The target is a HEPN domain-containing protein, with the sequence: MPDHAAEGARWFRQAERDLEDASFNKQGQRYNVACFLSQQAAEKAIKAFLYRRGAEDVWGISLIDLCEDAKLFEMFFDTIKAEARQLDKYYDITRYPTFLPGGIPAEAFDDVDAERAIELAGIVIEFVGPRVA

The starting antibody Fv, numbered sequentially along its heavy (H:) and light (L:) chains, is: VH: EVQLQESGPSLVKPSQTLSLTCSVTGDTRFSNFVSWIRKFPGNKLEYMGYINVISLTYYHPSLKSRISITRDTSKNQYYLQLNSVTTEDTATYYCASEYKGVWGAGTTVTVSS VL: DIVLTQSPATLSVTPGDSVSLSCRASQSIYNELHWYQQKSHESPRLLIKYASELASGIPSRFSGSGSGTDFTLSINSVETEDFGMYFCQQQILRIKTFGGGTKLEIK

Backbone model:
Amino acid sequence: MPDHAAEGARWFRQAERDLEDASFNKQGQRYNVACFLSQQAAEKAIKAFLYRRGAEDVWGISLIDLCEDAKLFEMFFDTIKAEARQLDKYYDITRYPTFLPGGIPAEAFDDVDAERAIELAGIVIEFVGPRVA
Amino acid sequence: EVQLQESGPSLVKPSQTLSLTCSVTGDTRFSNFVSWIRKFPGNKLEYMGYINVISLTYYHPSLKSRISITRDTSKNQYYLQLNSVTTEDTATYYCASEYKGVWGAGTTVTVSS
Amino acid sequence: DIVLTQSPATLSVTPGDSVSLSCRASQSIYNELHWYQQKSHESPRLLIKYASELASGIPSRFSGSGSGTDFTLSINSVETEDFGMYFCQQQILRIKTFGGGTKLEIK
């Protein structure tokens, strides 16, 4: 018997932890890490919803695509799609010098970037939480 | 299951600060998003504000200058402060888990001389 | 601000009757409406979430319908334990608002 409620809850708890860790890293001036963890928090939150609704083996990393998948169960994921989309870029550019013309990701982001990323991830988590709980 | 309980004084004098505590017990897995709501005499409900998982707060505009919501995660407690109260702040005060939609039992606060 | 208008303010019925309670929003809130029941000396209890989804543990005689601006809570065959206050609540905005309530009382 699949326990969709338990799977959704554990993915959601990790999403919350990633957002807590994003906030912690912003306070420590690790802005690229804060942005990355904000993307991870939102990704895990949307996956928590999908698992709560009975999806299996959810593999996507694109927040837009995950929101489209979530709309099969809850059309109002459209209301957070614009916020989630703004986080998609932080999956790669926060970690790999390949995506920069020069320098390193650790030096390419500032507190404004991190603050915005955290706010956007918070919107996603606040939307998803009641739908997973 | 999650349980919420409000505590604090039942009588507060005008111009003082109302301070209430919400204690969260039981299944606390979805307890990181807590709001405060009050019910006035006459059964009108007002959503006062909330605090989220990273302690960011959002308040009703009419209360923004005098409300403060805080938390202590190690104790699973959430706090409401309302400054400069008047008799119009007399109400039953509730805390609620936003994720679960579960409310505390409520505590009645009278603001009177 | 989103204003929720509930009607009627009071509904007097005999147990066994079927009733409908109305909640009208001042602007579209899609399906982002919850219904709560509050009996005397108790905290509010979630009945219906997202306009039509029955909350856990709620008897099937309760149902919700509507979207946009017009919402209805229906109780099929009212039981004596159902008397009390009913509130609708929008959650589309961060700061929620509630309707003024409908009192369901025994005739």
């Amino acid at each position: 018997m699949p326990d969709h409620a338990a799977e959704g809850a554990r993915w959601f708890r990790q999403a919350e932890r990633d957002l807590e860790d994003a906030s912690f890293n912003k306070q420590g001036q690790r802005y690229n890490v804060a942005c990355f963890l904000s993307q991870q928090a939102a990704e895990k939150a949307i996956k928590a919803f999908l698992y709560r609704r009975g999806a299996e083996d959810v593999w996507g990393i694109s927040l837009i695509d995950l929101c489209e998948d979530a709309k099969l169960f809850e059309m109002f994921f459209d209301t957070i799609k614009a916020e989630a989309r703004q986080l998609d870029k932080y999956y790669d550019i926060t970690r790999y010098p390949t995506f920069l013309p020069g320098g390193i990701p650790a030096e390419a982001f500032d507190d404004v970037d991190a603050e915005r990323a955290i706010e956007l991830a918070g919107i996603v988590i606040e939307f998803v939480g009641p739908r997973v709980a | 299951e999650v349980q919420l309980q409000e505590s604090g004084p039942s009588l507060v004098k005008p111009s003082q600060t109302l301070s209430l505590t919400c204690s969260v017990t039981g299944d606390t897995r979805f307890s990181n998003f807590v709001s405060w709501i009050r019910k006035f005499p006459g059964n009108k409900l007002e959503y006062m504000g909330y605090i989220n998982v990273i302690s960011l707060t959002y308040y009703h505009p009419s209360l923004k200058s005098r409300i403060s919501i805080t938390r202590d995660t190690s104790k699973n407690q959430y706090y409401l402060q309302l400054n400069s109260v008047t008799t119009e702040d007399t109400a039953t005060y509730y805390c609620a888990s936003e994720y679960k939609g579960v409310w505390g039992a409520g505590t009645t606060v009278t603001v009177s001389s | 601000d989103i204003v929720l208008t509930q009607s009627p303010a009071t509904l007097s019925v005999t147990p066994g009757d079927s009733v409908s309670l109305s909640c009208r929003a001042s602007q579209s809130i899609y399906n982002e409406l919850h219904w709560y029941q509050q009996k005397s000396h108790e905290s509010p209890r979630l009945l219906i979430k997202y306009a039509s989804e029955l909350a856990s543990g709620i008897p099937s005689r309760f149902s919700g319908s509507g979207s946009g601006t017009d919402f209805t809570l229906s109780i099929n065959s009212v039981e004596t334990e159902d008397f009390g206050m009913y509130f609708c609540q929008q959650q589309i905005l961060r700061i929620k608002t509630f309707g003024g309530g409908t009192k369901l009382e025994i005739k």

All structures and effects on binding here are computed predictions, not measurements.

Is H:R29F+H:Y99V+L:N31S worth pursuing? No, it is predicted to bind far worse. In CDR-H3, H:Y99 lies against target F12, G129 and P130 and hydrogen-bonds to E16; valine has neither its reach nor its hydroxyl. H:R29 grazes E16, and L:N31 rests on F76. The variant cannot be placed reliably, and no single mutation can be blamed.

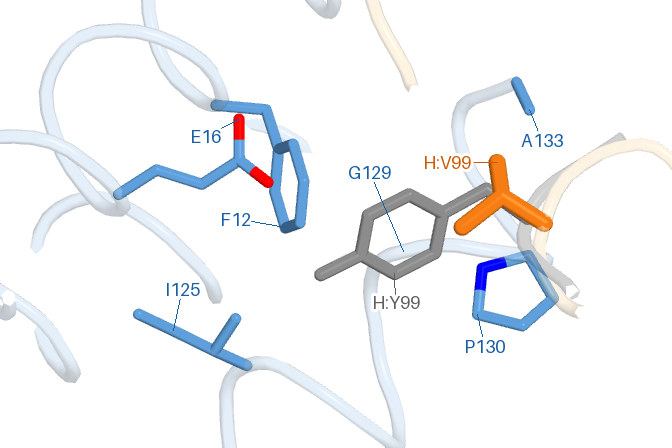
H:Y99V near target F12, E16, G129 and P130, with the old side chain gray, the new one orange and target residues blue. Dashes in these pictures mark polar contacts in a single prediction; the description keeps to bonds found in a majority of the models.

Could you say whether H:F30L+L:N31S+L:Y50L is a favourable change? No, the prediction is strongly unfavourable, with no dependable binding position. H:F30, in CDR-H1, nestles among target A9, F12, V132 and A133, while L:Y50 leans on R131 and L:N31 on F76. Leucine keeps the hydrophobic character but may be a poor substitute for flat rings.

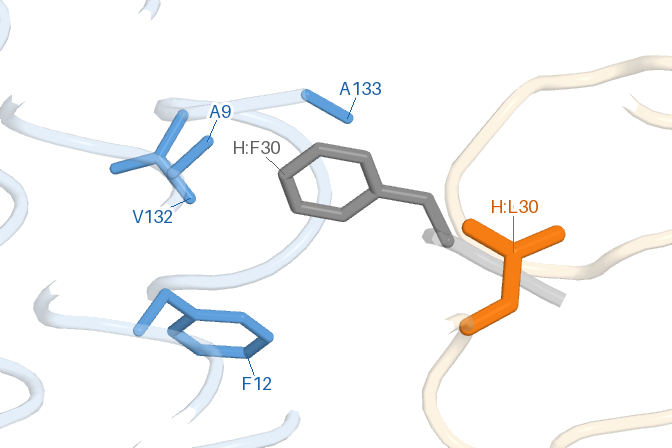
H:F30L with target A9, F12, V132 and A133.

Does H:F30Y+H:F33K+H:E98I make the binder stick better? No, predicted binding falls sharply, and the new contacts are uncertain. This step adds a hydroxyl in the nonpolar surroundings of H:F30, swaps the H:F33 ring beside target E126 for a positive charge, and removes an acid that skims P130. Any of these could be responsible.

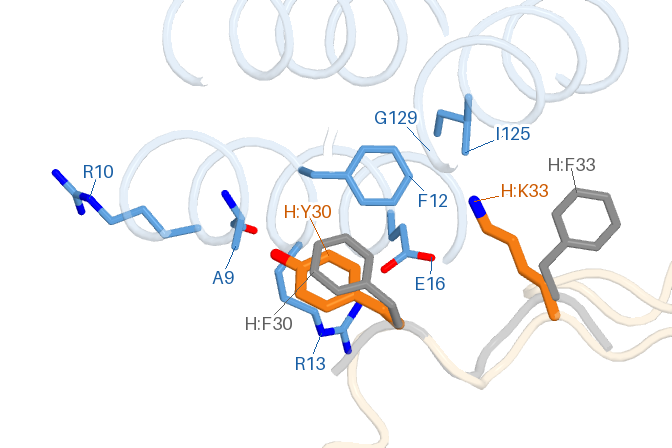
H:F30Y+H:F33K laid onto the parent's pose, near target A9, F12, R13 and E16.

Is there promise in H:F30H+H:N32A+H:Y99G? No, computed binding is much weaker, and the complex is poorly defined. H:N32 only brushes target E16, but H:F30 and H:Y99 both touch F12. Making one ring more polar and deleting the other plausibly undermines that shared hydrophobic patch.

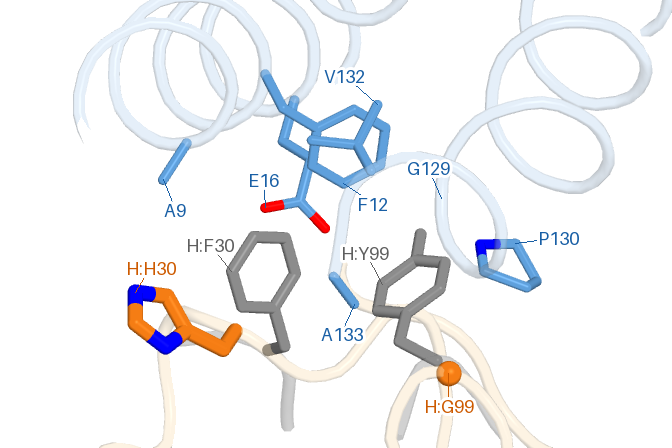
H:Y99G+H:F30H laid onto the parent's pose, around target F12, E16, P130 and V132.

Would you call H:I54V favourable? Yes, it is predicted to bind better, and it becomes the parent sequence. Valine, one carbon smaller, keeps this CDR-H2 position against target L19, E20 and S23, while H:K100 gains contact with A133. The smaller side chain may let the binder settle more comfortably against the helix.

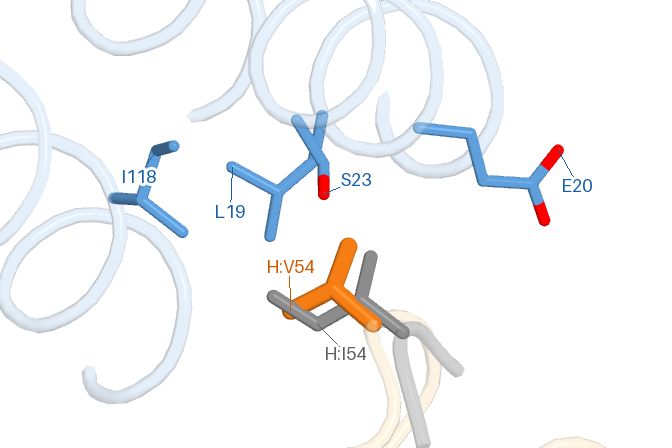
H:I54V beside target L19, E20, S23 and I118.

Does H:K100P tighten the hold on the target? No, the modelled hold is far weaker. The lysine's contact with target A133 disappears. H:N32 gains a hydrogen bond to E16, but H:Y99 loses its own, and L:Y30 leaves T79. Proline restricts the backbone, so it may distort CDR-H3 right beside the tyrosine.

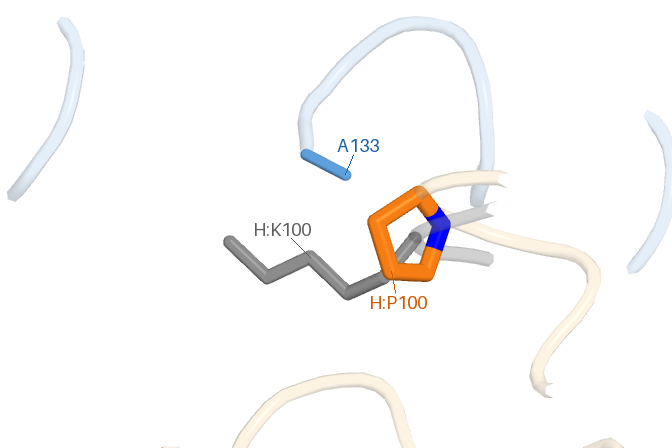
H:K100P with target A133.

Should we pursue H:V53R+L:R94F? No, it is expected to bind far worse. H:V53 sits against target E16 and E20, and L:R94, in CDR-L3, against I123. Arginine near acids and phenylalanine near isoleucine both sound sensible, yet no convincing complex emerges. Perhaps arginine is too long for the valine's space, or the light chain needs its charge near E126.

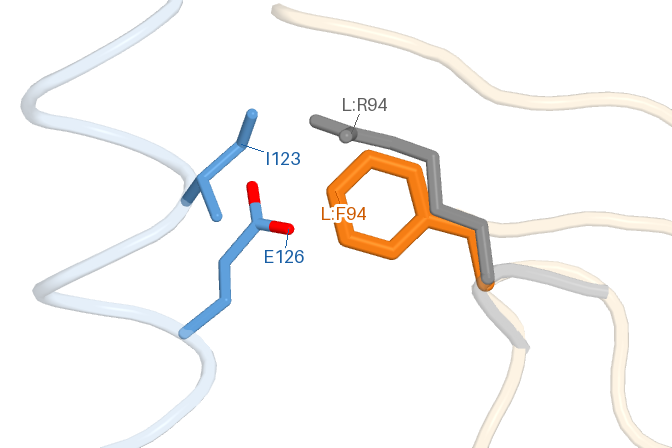
L:R94F laid onto the parent's pose, beside target I123 and E126.

Is H:N32G+H:Y99H a change for the better? No, it is predicted to be much worse, with the binder's placement unresolved. Glycine removes light contacts with target E16 and E20 and may loosen CDR-H1. Histidine retains a ring, but a shorter, more polar one that may not reach F12, P130 and E16 together as H:Y99 does.

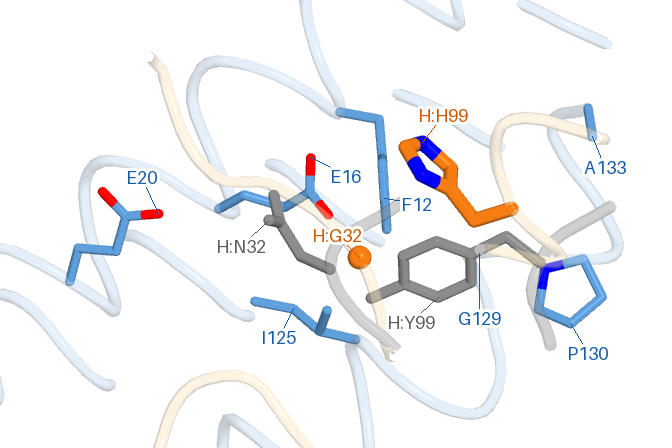
H:Y99H+H:N32G near target F12, E16, E20 and P130.

Will H:F33V+H:L56K+L:I92Y help the binder stick? Yes, predicted binding improves, and this is the new parent sequence. In CDR-H2, a leucine that merely grazed target I118 and E119 becomes a lysine forming a salt bridge with E115. H:V33 gives up the old contact with E126, and L:Y92, like its predecessor, makes no lasting contact.

Elsewhere, H:N32 takes over the E16 hydrogen bond from H:Y99, which now also touches E126. L:Y50 gains P130, while H:K100 and L:R94 lose their packing against A133 and I123. The salt bridge is an attractive explanation, but this step does not isolate it.

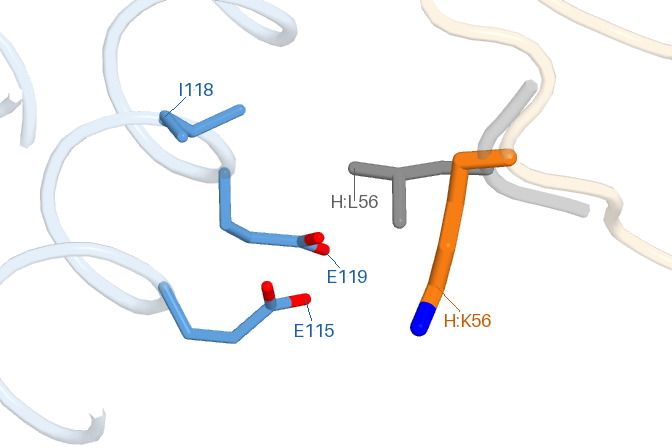
H:L56K with target E115, I118 and E119.

Is H:F30G+L:N31Y worth taking further? No, it is predicted to bind worse. Glycine abandons the patch formed by target A9, F12, V132 and A133. L:Y31 still rests on F76 but lacks the hydrogen bond to E74 that L:N31 makes in the parent sequence, and L:Y50 slips off P130. Both packing and polar losses could contribute.

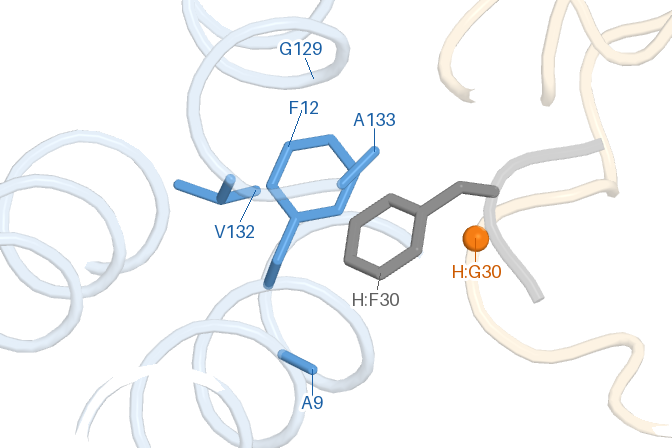
H:F30G with target A9, F12, V132 and A133.

What is your verdict on H:Y99T? The prediction is strongly unfavourable, and the binder finds no reliable position. Here the mutation stands alone, so the loss can be traced to this site. Threonine keeps a hydroxyl but cannot cover target F12, E126, G129 and P130, suggesting that the broad ring is what matters.

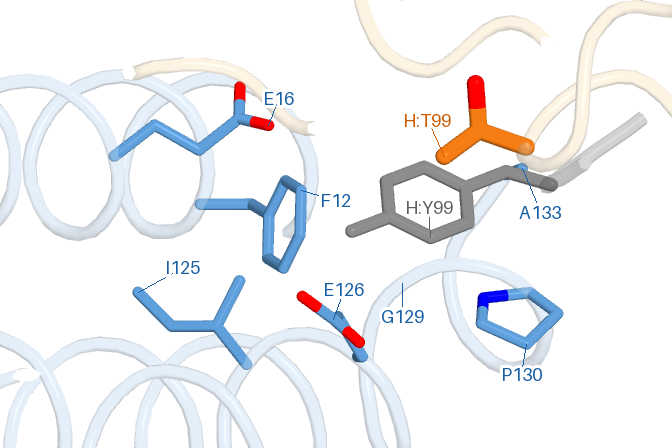
H:Y99T laid onto the parent's pose, near target F12, E126, G129 and P130.

Does H:F30P improve the grip? No, computed binding drops steeply. Proline holds none of the phenylalanine's contacts with target A9, F12, V132 and A133. H:R29 picks up R13, but H:N32 loses its hydrogen bond to E16. Besides vacating the hydrophobic patch, proline probably reshapes CDR-H1, which might explain why this costs more than the glycine variant.

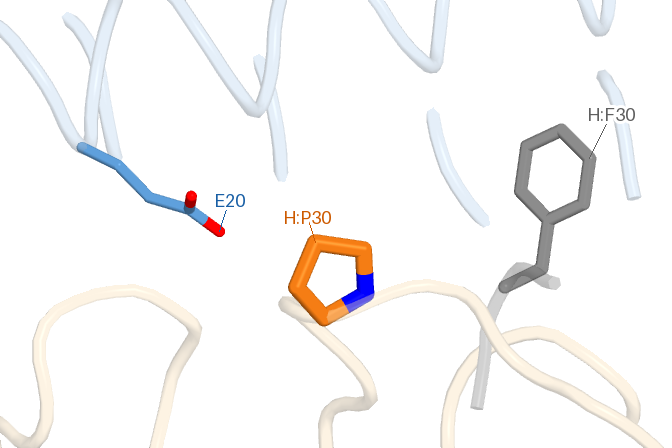
H:F30P with target E20, the old binder laid onto the new pose.

Does H:Y58A deserve a closer look? No, predicted binding is far poorer, with no trustworthy arrangement of the complex. In the parent sequence, this CDR-H2 tyrosine hydrogen-bonds to target E119. Alanine removes both hydroxyl and ring, so the cost may reflect the lost bond, lost support for the loop, or both.

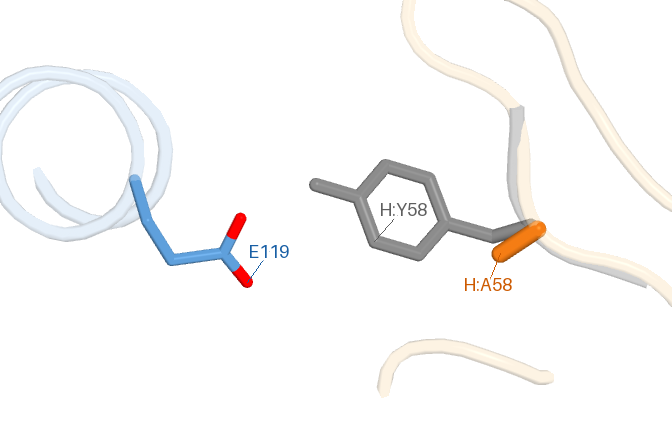
H:Y58A laid onto the parent's pose, beside target E119.

Do you expect H:K100T+L:Q91A to be favourable? Yes, modelled binding is better, and both mutations enter the parent sequence. H:T100 brushes target A133 as the lysine did, L:A91 gives up a faint contact with P130, and L:R94 loses a salt bridge with E126. These contacts do not explain the gain, and neither mutation can be credited alone.

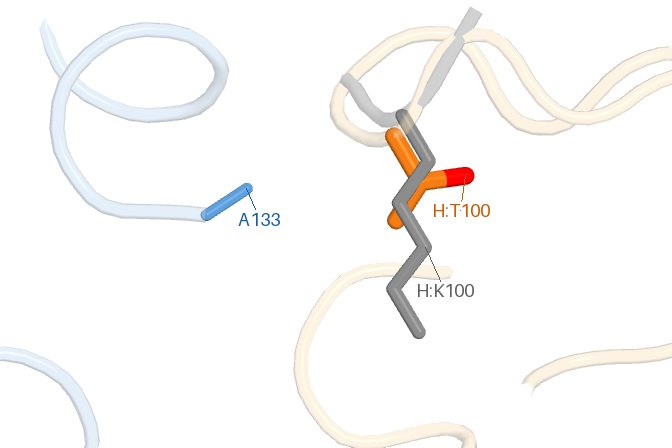
H:K100T with target A133.

Does H:N32D+H:N52L+L:Y30E make for tighter binding? No, the prediction is far worse, and the binding geometry is uncertain. H:N32 and H:N52 hydrogen-bond to target E16 and E126 respectively. Aspartate would put like charges together, and leucine cannot donate a side-chain hydrogen bond. In CDR-L1, glutamate replaces a ring that lies against F76. Each is a plausible liability.

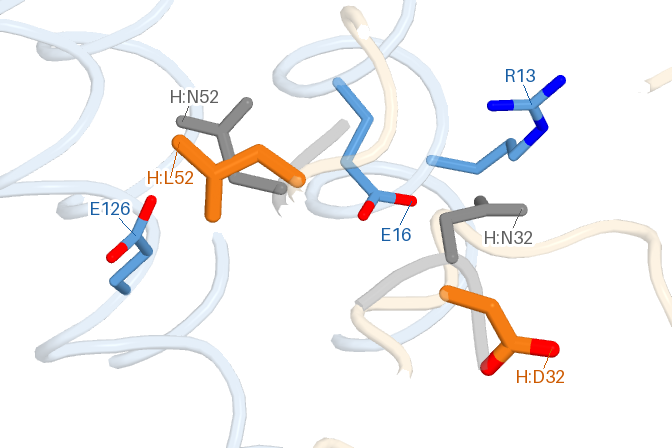
H:N52L+H:N32D laid onto the parent's pose, near target R13, E16 and E126.

Is H:Y99R+H:T100M one to pursue? No, it is expected to bind much more weakly, and its placement is unreliable. Arginine might pair with target E126, but probably cannot reproduce the tyrosine's fit against F12, G129 and P130, in keeping with the other replacements here. Methionine also adds bulk where threonine only skims A133.

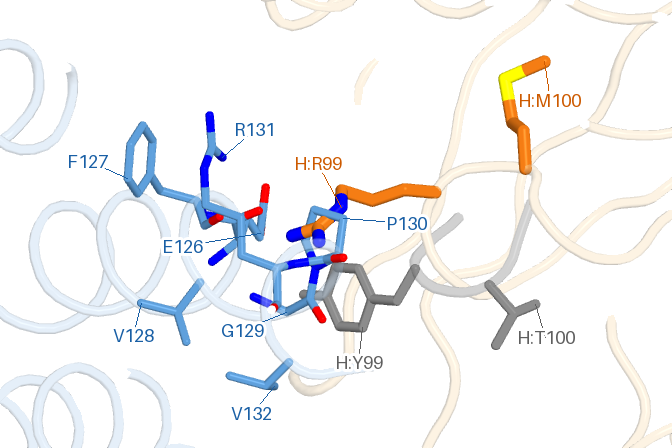
H:Y99R+H:T100M laid onto the parent's pose, near target E126, G129, P130 and V132.

The best design overall carries H:F33V+H:I54V+H:L56K+H:K100T+L:Q91A+L:I92Y. It is predicted to bind far better than the starting design, with a confidently modelled interface.

Its sequence is: VH: EVQLQESGPSLVKPSQTLSLTCSVTGDTRFSNVVSWIRKFPGNKLEYMGYINVVSKTYYHPSLKSRISITRDTSKNQYYLQLNSVTTEDTATYYCASEYTGVWGAGTTVTVSS VL: DIVLTQSPATLSVTPGDSVSLSCRASQSIYNELHWYQQKSHESPRLLIKYASELASGIPSRFSGSGSGTDFTLSINSVETEDFGMYFCQQAYLRIKTFGGGTKLEIK

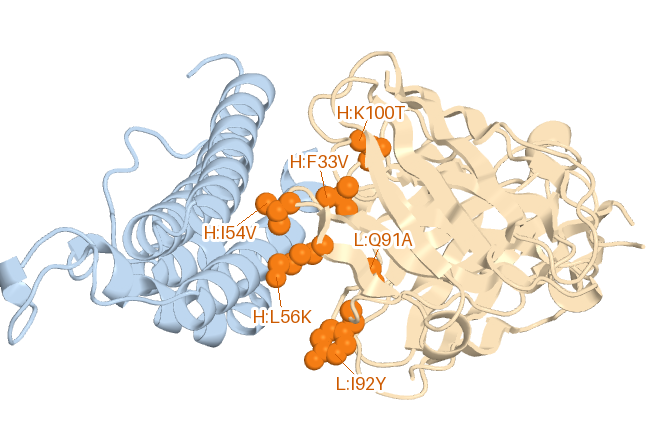
The final complex, with the target pale blue, the binder pale orange and side chains that differ from the start as orange spheres.

So what does this target want from a binder? The predictions favour aromatic rings on its hydrophobic helical surface: phenylalanine at H:30 against A9, F12, V132 and A133, and tyrosine at H:99 against F12, E126, G129 and P130. Every variant replacing either is predicted to bind worse. Compact valines suit H:53, by E16 and E20, and H:54, by L19 and S23.

Around these, the favoured design meets the target's acids with hydrogen-bond donors or positive charge: H:N32 at E16, H:Y50 and H:N52 at E126, and H:K56 at E115. Keeping H:Y58, seen earlier bonding to E119, is also favoured. On the light chain, L:Y30 and L:N31 cover F76, with L:N31 also bonding to E74, while L:Y50 lies against P130 and R131 and L:E32 pairs with R131. Many of these roles are inferred from contacts and were not tested singly.

The predictions argue against shrinking the key aromatic residues, putting proline at H:30 or H:100, and, more tentatively, facing the target's glutamates with acids or stripping away their hydrogen-bond partners.